Biochemist: What surface does this minibinder cover? The target is a DUF2116 family Zn-ribbon domain-containing protein from Saprospiraceae.

Target sequence: MKGKCKLCNDTFVGRAGKMFCTIKCKNIYHKDLIQKTNFAAIPTDKILHRNRSILFEIMDAGNFKQKKVERKLLDSKKFNWHHYTHVHKNVKGKLLQIIYDYSWMIFSDQEVLIKKVNKITR

Starting binder: MRKLTEKQIYKTASELAEFKEGSGETEVSKDEVLQMLASQYKNEGVEFYADEILELVKEMLAQ

Predicted starting complex, target first:
């Protein structure tokens, strides 16, 4: 079967679905892909990393595994409520939001429970 | 030693249960209850409520 190399655009003969003429081209292509993705991710990664640092500091550098704080403490540290890595929603519509290894839930009294994420079993 | 009202006991249990439900966890430990109490009431002698709150959370999660 004929293919066109995704990196160098040379025509080559290979099995169906082969995308690169050589392993060298494949490796160069994927390295460039990772670098471009990392560059595009920088603004969002900074926000997520800052959010996690805020939570880590509130949790006394990880000494607390679970802590309830006022929402305004997070606001005063400029926590970004719109950026997280995961969200779970319970049957009542309540959100549990996660940044990497920390989770939080906001309650109606404007308190926030922060917890270090336990090991997830599937 | 600080006395908690029934409302405060129920609120603490409800919030922890709601958190566990949101995380998909079905187990709760006494240590989790103690940490919740410590964060909200510090060292005000409320740890004696921990067993009562733990049983309430277990009941709420079983529903």
């Amino acid at each position: 079967m004929k293919g066109k190399c995704k990196l160098c655009n040379d025509t080559f003969v290979g099995r169906a679905g082969k995308m690169f003429c050589t392993i060298k081209c494949k490796n160069i292509y994927h390295k460039d892909l990772i670098q471009k993705t990392n560059f595009a991710a920088i603004p969002t990664d900074k926000i997520l990393h800052r959010n996690r640092s805020i939570l880590f500091e509130i949790m006394d550098a990880g000494n607390f595994k679970q802590k309830k704080v006022e929402r305004k403490l997070l606001d005063s540290k400029k926590f970004n409520w719109h950026h997280y890595t995961h969200v779970h929603k319970n049957v009542k519509g309540k959100l549990l939001q996660i940044i990497y290894d920390y989770s939080w839930m906001i309650f109606s009294d404007q308190e926030v429970l922060i917890k270090k994420v336990n090991k997830i079993t599937r | 030693m600080r006395k908690l009202t029934e409302k405060q006991i129920y609120k603490t249990a409800s919030e922890l249960a709601e958190f566990k439900e949101g995380s998909g966890e079905t187990e709760v430990s006494k240590d989790e209850v103690l940490q919740m109490l410590a964060s909200q009431y510090k060292n005000e002698g409320v740890e004696f409520y921990a067993d009562e709150i733990l049983e309430l959370v277990k009941e709420m999660l079983a529903q």

Structural biologist: The site is a set of strands and adjoining loops, where lysines lie among hydrophobic and polar side chains. Every structure and outcome here is computed, and none has been checked by experiment.

Biochemist: The first candidate has K11A, in the binder's first helix. What does the lysine touch?

Structural biologist: We can't say, because the starting binder has no reliable placement on the target. With alanine, predicted binding is reduced. The placement stays uncertain, so contacts offer no explanation.

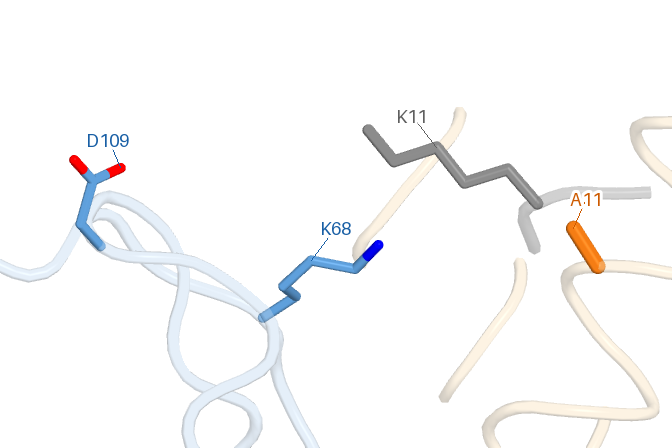
K11A near target K68 and D109, with the old side chain gray, the new one orange and target residues blue. These views use one predicted model apiece and draw its polar contacts as dashes; the text counts only contacts that most of the models share.

Biochemist: What about E25A, in a binder loop?

Structural biologist: The glutamate's partners are equally unknown. This candidate is expected to be a weaker binder, and with no settled position, the cause is unclear.

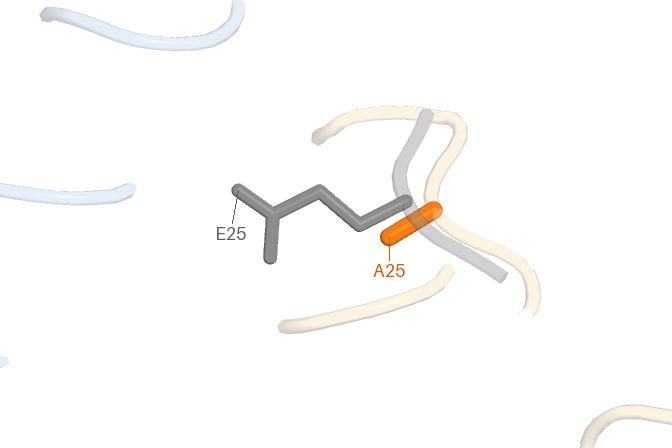
E25A, with the old binder laid onto the new pose and no target residue close enough to draw.

Biochemist: And K11T, a small polar side chain for that unplaced lysine?

Structural biologist: Predicted binding is essentially unchanged, and the docking is still uncertain. Since threonine is tolerated, lost charge alone seems unlikely to explain the alanine result. The starting design remains the baseline, the one to beat.

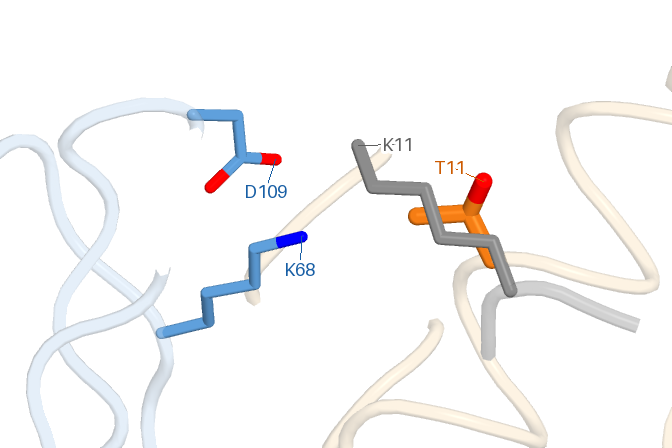
K11T near target K68 and D109.

Biochemist: E21D shortens an acid in the first helix, again with no known partners. How does it fare?

Structural biologist: Predicted binding is improved, and the binder now takes a definite position. D21 rests against target N90 and V91 and hydrogen-bonds to the V91 backbone. The shorter, less flexible side chain may suit a close approach to that loop. This becomes the baseline.

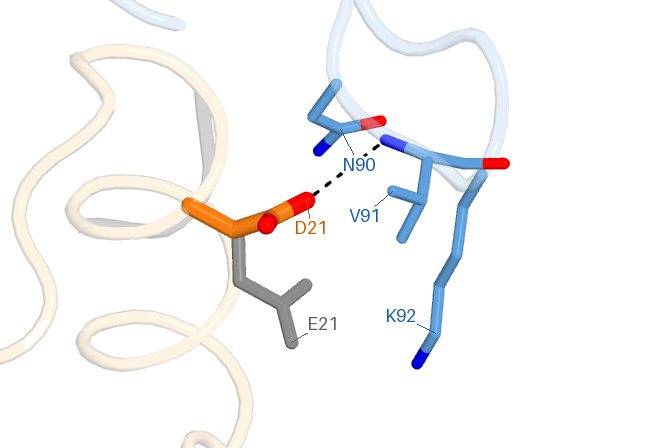
E21D with target N90, V91 and K92.

Biochemist: What happens with E15Q, M36R and Q40E together?

Structural biologist: In the first helix, E15 forms a salt bridge with target K68 and touches F107, though it lies near the like-charged D109. In the second, M36 contacts target L113 and Q40 meets K68. Predicted binding is much weaker, and the placement becomes unreliable. Losing the salt bridge or putting a charge against leucine could be responsible, but the effects can't be separated.

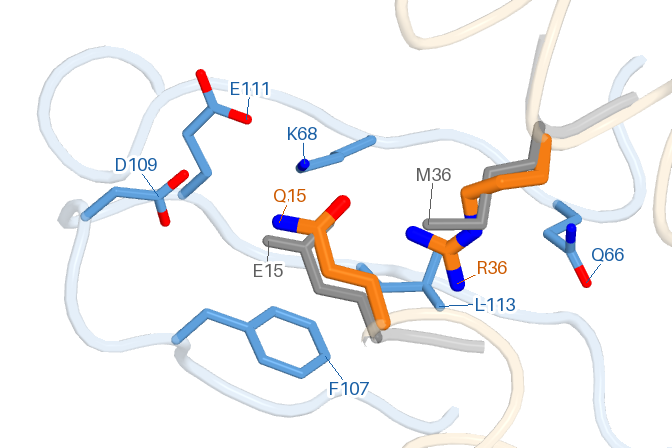
E15Q and M36R laid onto the earlier pose, with target Q66, K68, F107, D109, E111 and L113.

Biochemist: How about Q35G, in the second helix?

Structural biologist: Q35 lies against target Q66 and hydrogen-bonds to its backbone. Glycine leaves predicted binding greatly reduced, with no dependable pose. It removes the side chain and tends to destabilize helices, and either could matter.

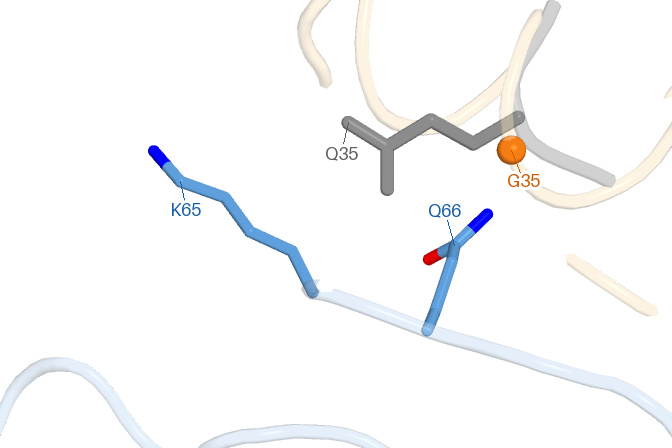
Q35G with target K65 and Q66.

Biochemist: Suppose we combine E15D, E32D and S39D?

Structural biologist: E15 pairs with target K68. In the second helix, E32 has a salt bridge to target K115 and a backbone hydrogen bond with Q66, while S39 touches target K67 and hydrogen-bonds to the K68 backbone. The candidate is expected to be a far weaker binder, and its position is unresolved. The shortened acids may miss their lysines, though no single replacement can be blamed from this.

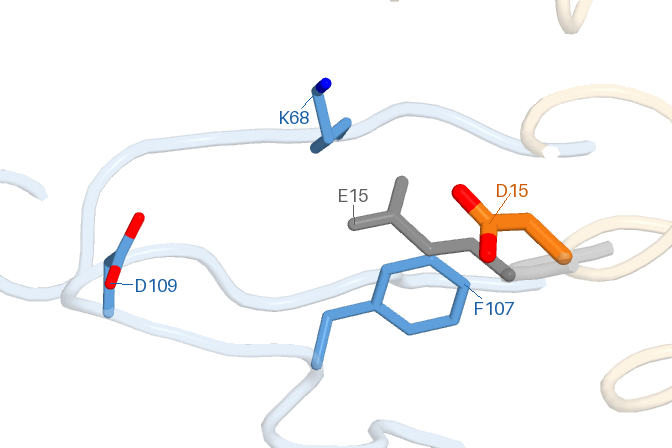
E15D with target K68, F107 and D109.

Biochemist: What does G22K do, in the first helix?

Structural biologist: G22 only grazes target H88, N90 and L96. With lysine, predicted binding is sharply reduced and the docking turns uncertain. A long side chain probably lacks room here.

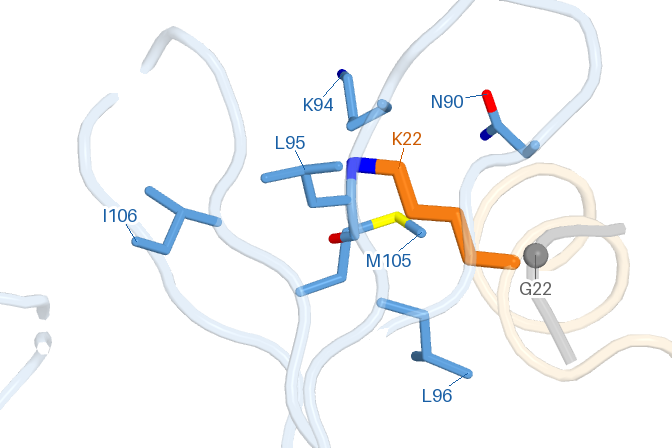
G22K laid onto the earlier pose, with target N90, K94, L95, L96, M105 and I106.

Biochemist: And uncharged G22Q, at the same glancing contact?

Structural biologist: Again predicted binding is much weaker, without a trustworthy placement. That points to bulk more than charge.

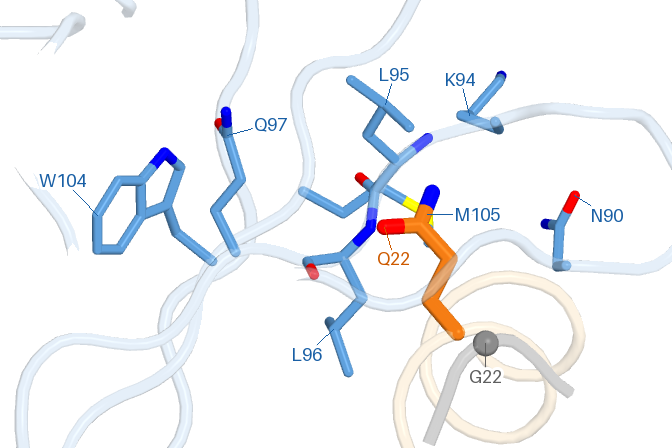
G22Q laid onto the earlier pose, with target residues including N90, L96, W104 and M105.

Biochemist: What if E32 is replaced alone, as E32A?

Structural biologist: E32 links to target Q66 and K115. Predicted binding is greatly reduced, and no clear pose remains. Alanine keeps a backbone but can't form a salt bridge, so the K115 pairing is the likelier loss.

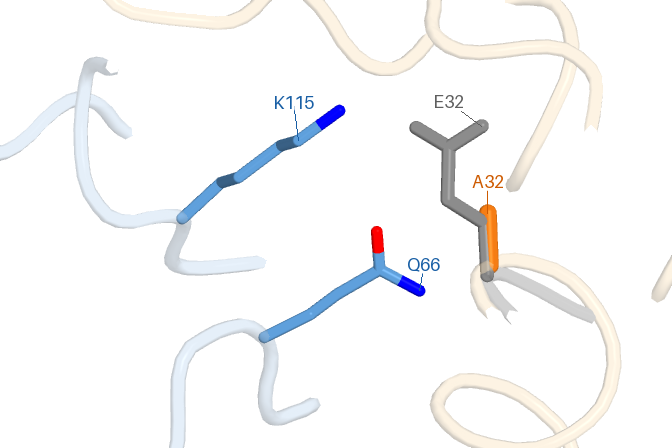
E32A laid onto the earlier pose, with target Q66 and K115.

Biochemist: Does the loop residue E25 have a partner in this baseline, and what does E25Q do?

Structural biologist: It also forms a salt bridge with target K115. The glutamine version is expected to be a much weaker binder and can't be placed reliably. The shape is similar, so the charge seems to matter in this baseline.

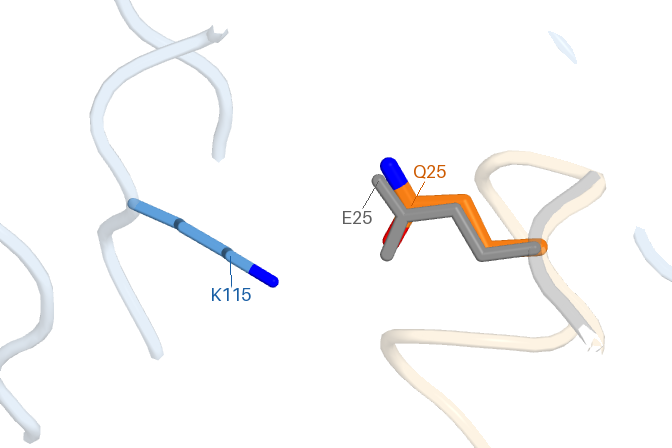
E25Q laid onto the earlier pose, with target K115.

Biochemist: How does E32L compare?

Structural biologist: It replaces the acid by target Q66 and K115 with a hydrophobic side chain. Predicted binding is far weaker, with the position in doubt. Restoring bulk apparently can't substitute for the charge pair.

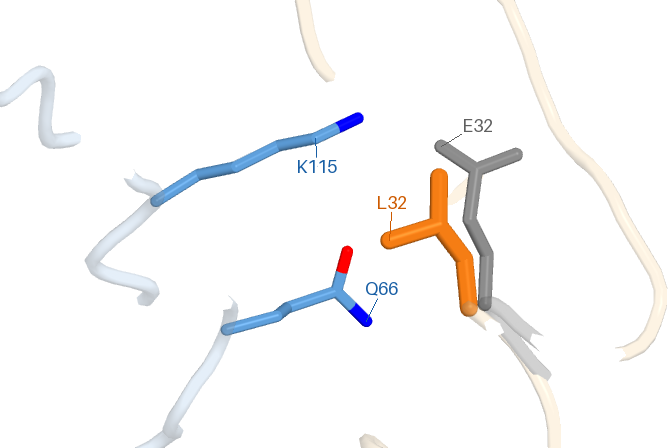
E32L laid onto the earlier pose, with target Q66 and K115.

Biochemist: And reversing a charge with E25R?

Structural biologist: E25 pairs with target K115, and arginine leaves predicted binding severely reduced. No convincing arrangement emerges. Like glutamine, it gives up the negative charge, and it may also repel the lysine.

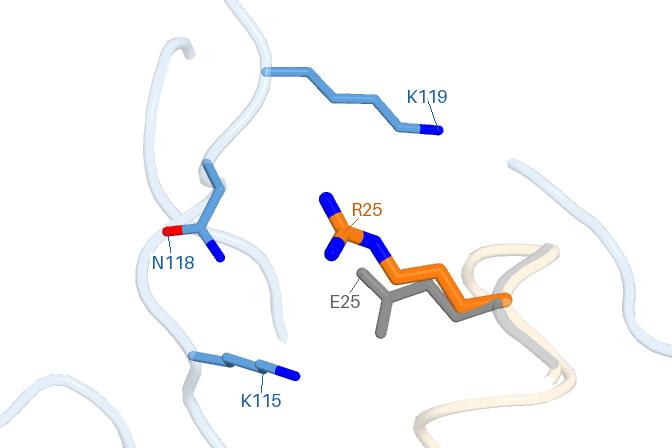
E25R laid onto the earlier pose, with target K115, N118 and K119.

Biochemist: K20E is the opposite reversal, in the first helix. What is near K20?

Structural biologist: Target K115, a like charge. With glutamate, predicted binding is weaker and the placement is no longer secure. The contacts don't explain this, since simple electrostatics would favor the swap.

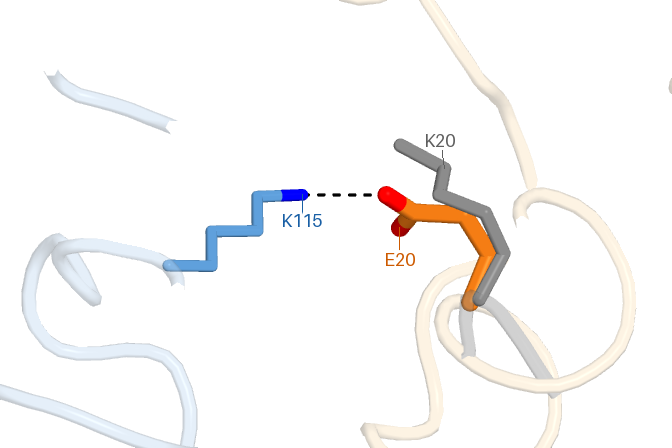
K20E with target K115.

Biochemist: What about E18D, in the same helix?

Structural biologist: E18 has a backbone hydrogen bond with target N90, touches K92 and F107, and forms salt bridges with K92 and K94. This candidate is expected to be a stronger binder. D18 keeps the hydrogen bond and salt bridges, leaves F107, and now lies against K94 as well as K92. The shorter acid may fit between the lysines more snugly. It joins D21 in the baseline.

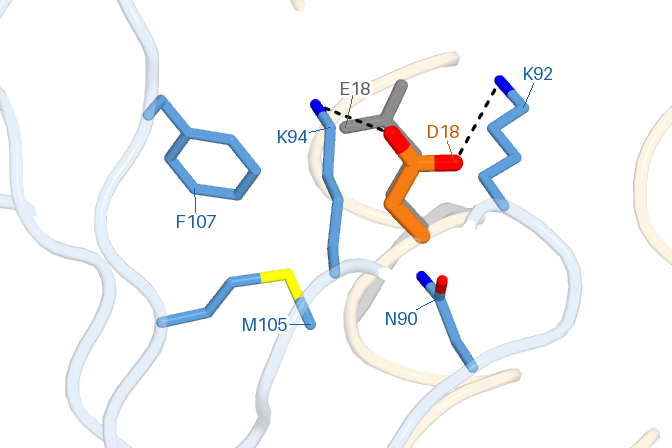
E18D with target N90, K92, K94, M105 and F107.

Biochemist: What does S39D do by itself?

Structural biologist: S39 now sits against target K67 and K68, still hydrogen-bonded to the K68 backbone. Predicted binding is greatly reduced, and the docking becomes ambiguous. The contacts give no clear reason, as neighboring lysines ought to suit an acid.

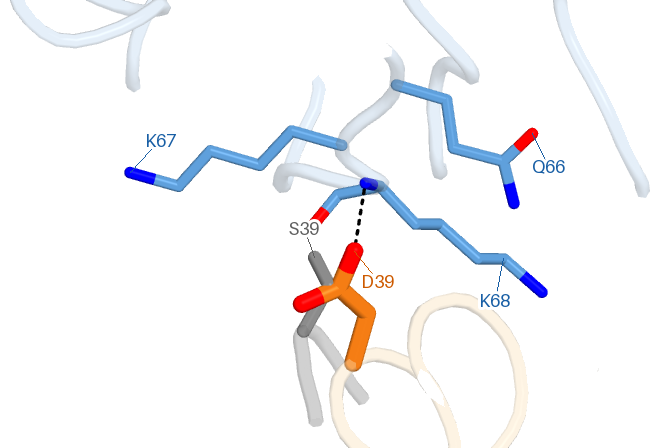
S39D with target Q66, K67 and K68.

Biochemist: And E15K?

Structural biologist: E15 bridges to target K68 and touches F107, close to D109. The lysine makes predicted binding weaker. The binder adopts a different pose, in which K15 has no persistent target contact. Losing the K68 pairing plausibly outweighs any attraction to D109, which also fits the earlier combinations that neutralized or shortened E15.

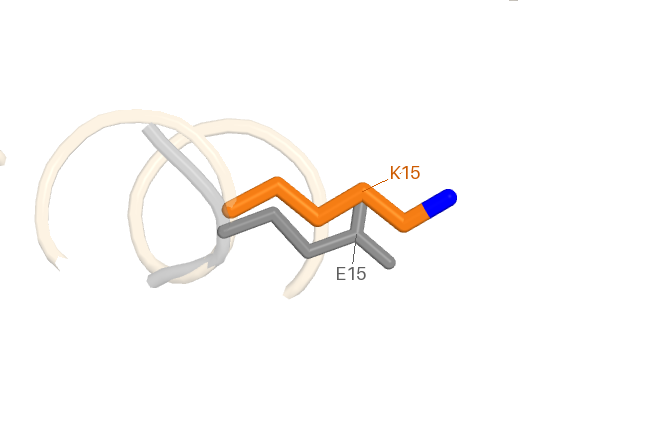
E15K, with the old binder laid onto the new pose and no target residue close enough to draw.

Biochemist: What about E32D alone?

Structural biologist: E32 still engages target Q66 and K115. Even with the charge kept, predicted binding is much weaker and the pose is uncertain. Taken with alanine and leucine, this suggests the position needs both a negative charge and glutamate's reach.

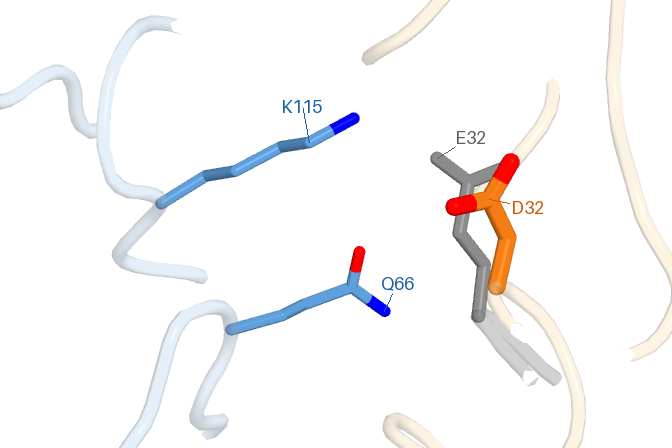
E32D with target Q66 and K115.

Biochemist: How do G22A, S39D and K42P fare together?

Structural biologist: G22 brushes target H88, N90, L96 and R122, S39 contacts target K67 and K68, and K42, in a binder loop, has no lasting partner. Predicted binding is greatly improved. A22 nestles against target N90 and L96. D39 retains serine's contacts and adds a salt bridge to K67, while P42 makes no consistent contact.

Elsewhere, binder K11 now touches target D109. D21 no longer leans on V91, nor Q40 on K68, though each has a hydrogen bond there, and E25 loses its salt bridge to K115.

Alanine may fill a space too small for lysine or glutamine, and proline may stiffen the loop. None can be credited individually, but S39D alone was unfavorable, so its effect appears to depend on one or both companions. All three are kept.

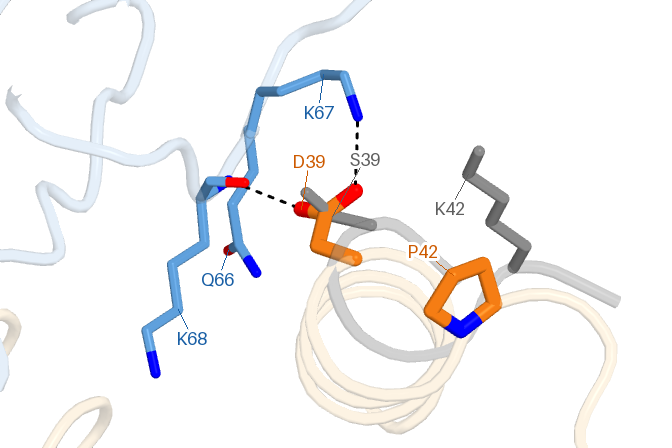
S39D and K42P, with target Q66, K67 and K68.

Biochemist: Which design is best overall?

Structural biologist: That one, carrying E18D, E21D, G22A, S39D and K42P. It has a confidently modelled interface and is expected to be a far stronger binder than the start.

Final binder: MRKLTEKQIYKTASELADFKDASGETEVSKDEVLQMLADQYPNEGVEFYADEILELVKEMLAQ

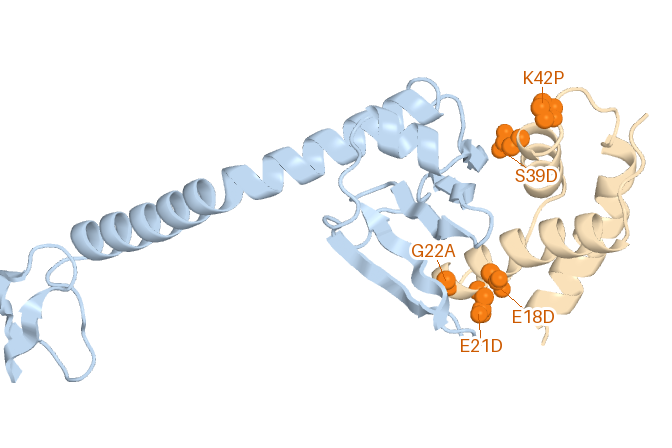
The final complex, with the target pale blue, the binder pale orange and side chains that differ from the start as orange spheres.

Biochemist: So what does this target want from a binder?

Structural biologist: The predictions favor acids of the right length facing its lysines, around a hydrophobic center. Binder F19, never varied, lies against target L96, S103, W104, M105, L113 and K115, and binder M36 also covers L113. Glutamate is favored at binder position 15 for target K68, and at 32 for K115. Aspartate is favored at 18, beside target K92 and K94, and at 21, by N90 and V91. Position 22 suits a small side chain, and glutamine at 35 supports the contact with target Q66. Aspartate at 39 pairs with target K67, but is favored only alongside A22 and P42.

The predictions argue against long side chains at 22, glycine at 35, lysine at 15, and shortening or neutralizing E32. They also favor keeping E25 and K20, although the final contacts explain neither, so a charge shouldn't be swapped merely because of its nearest neighbor.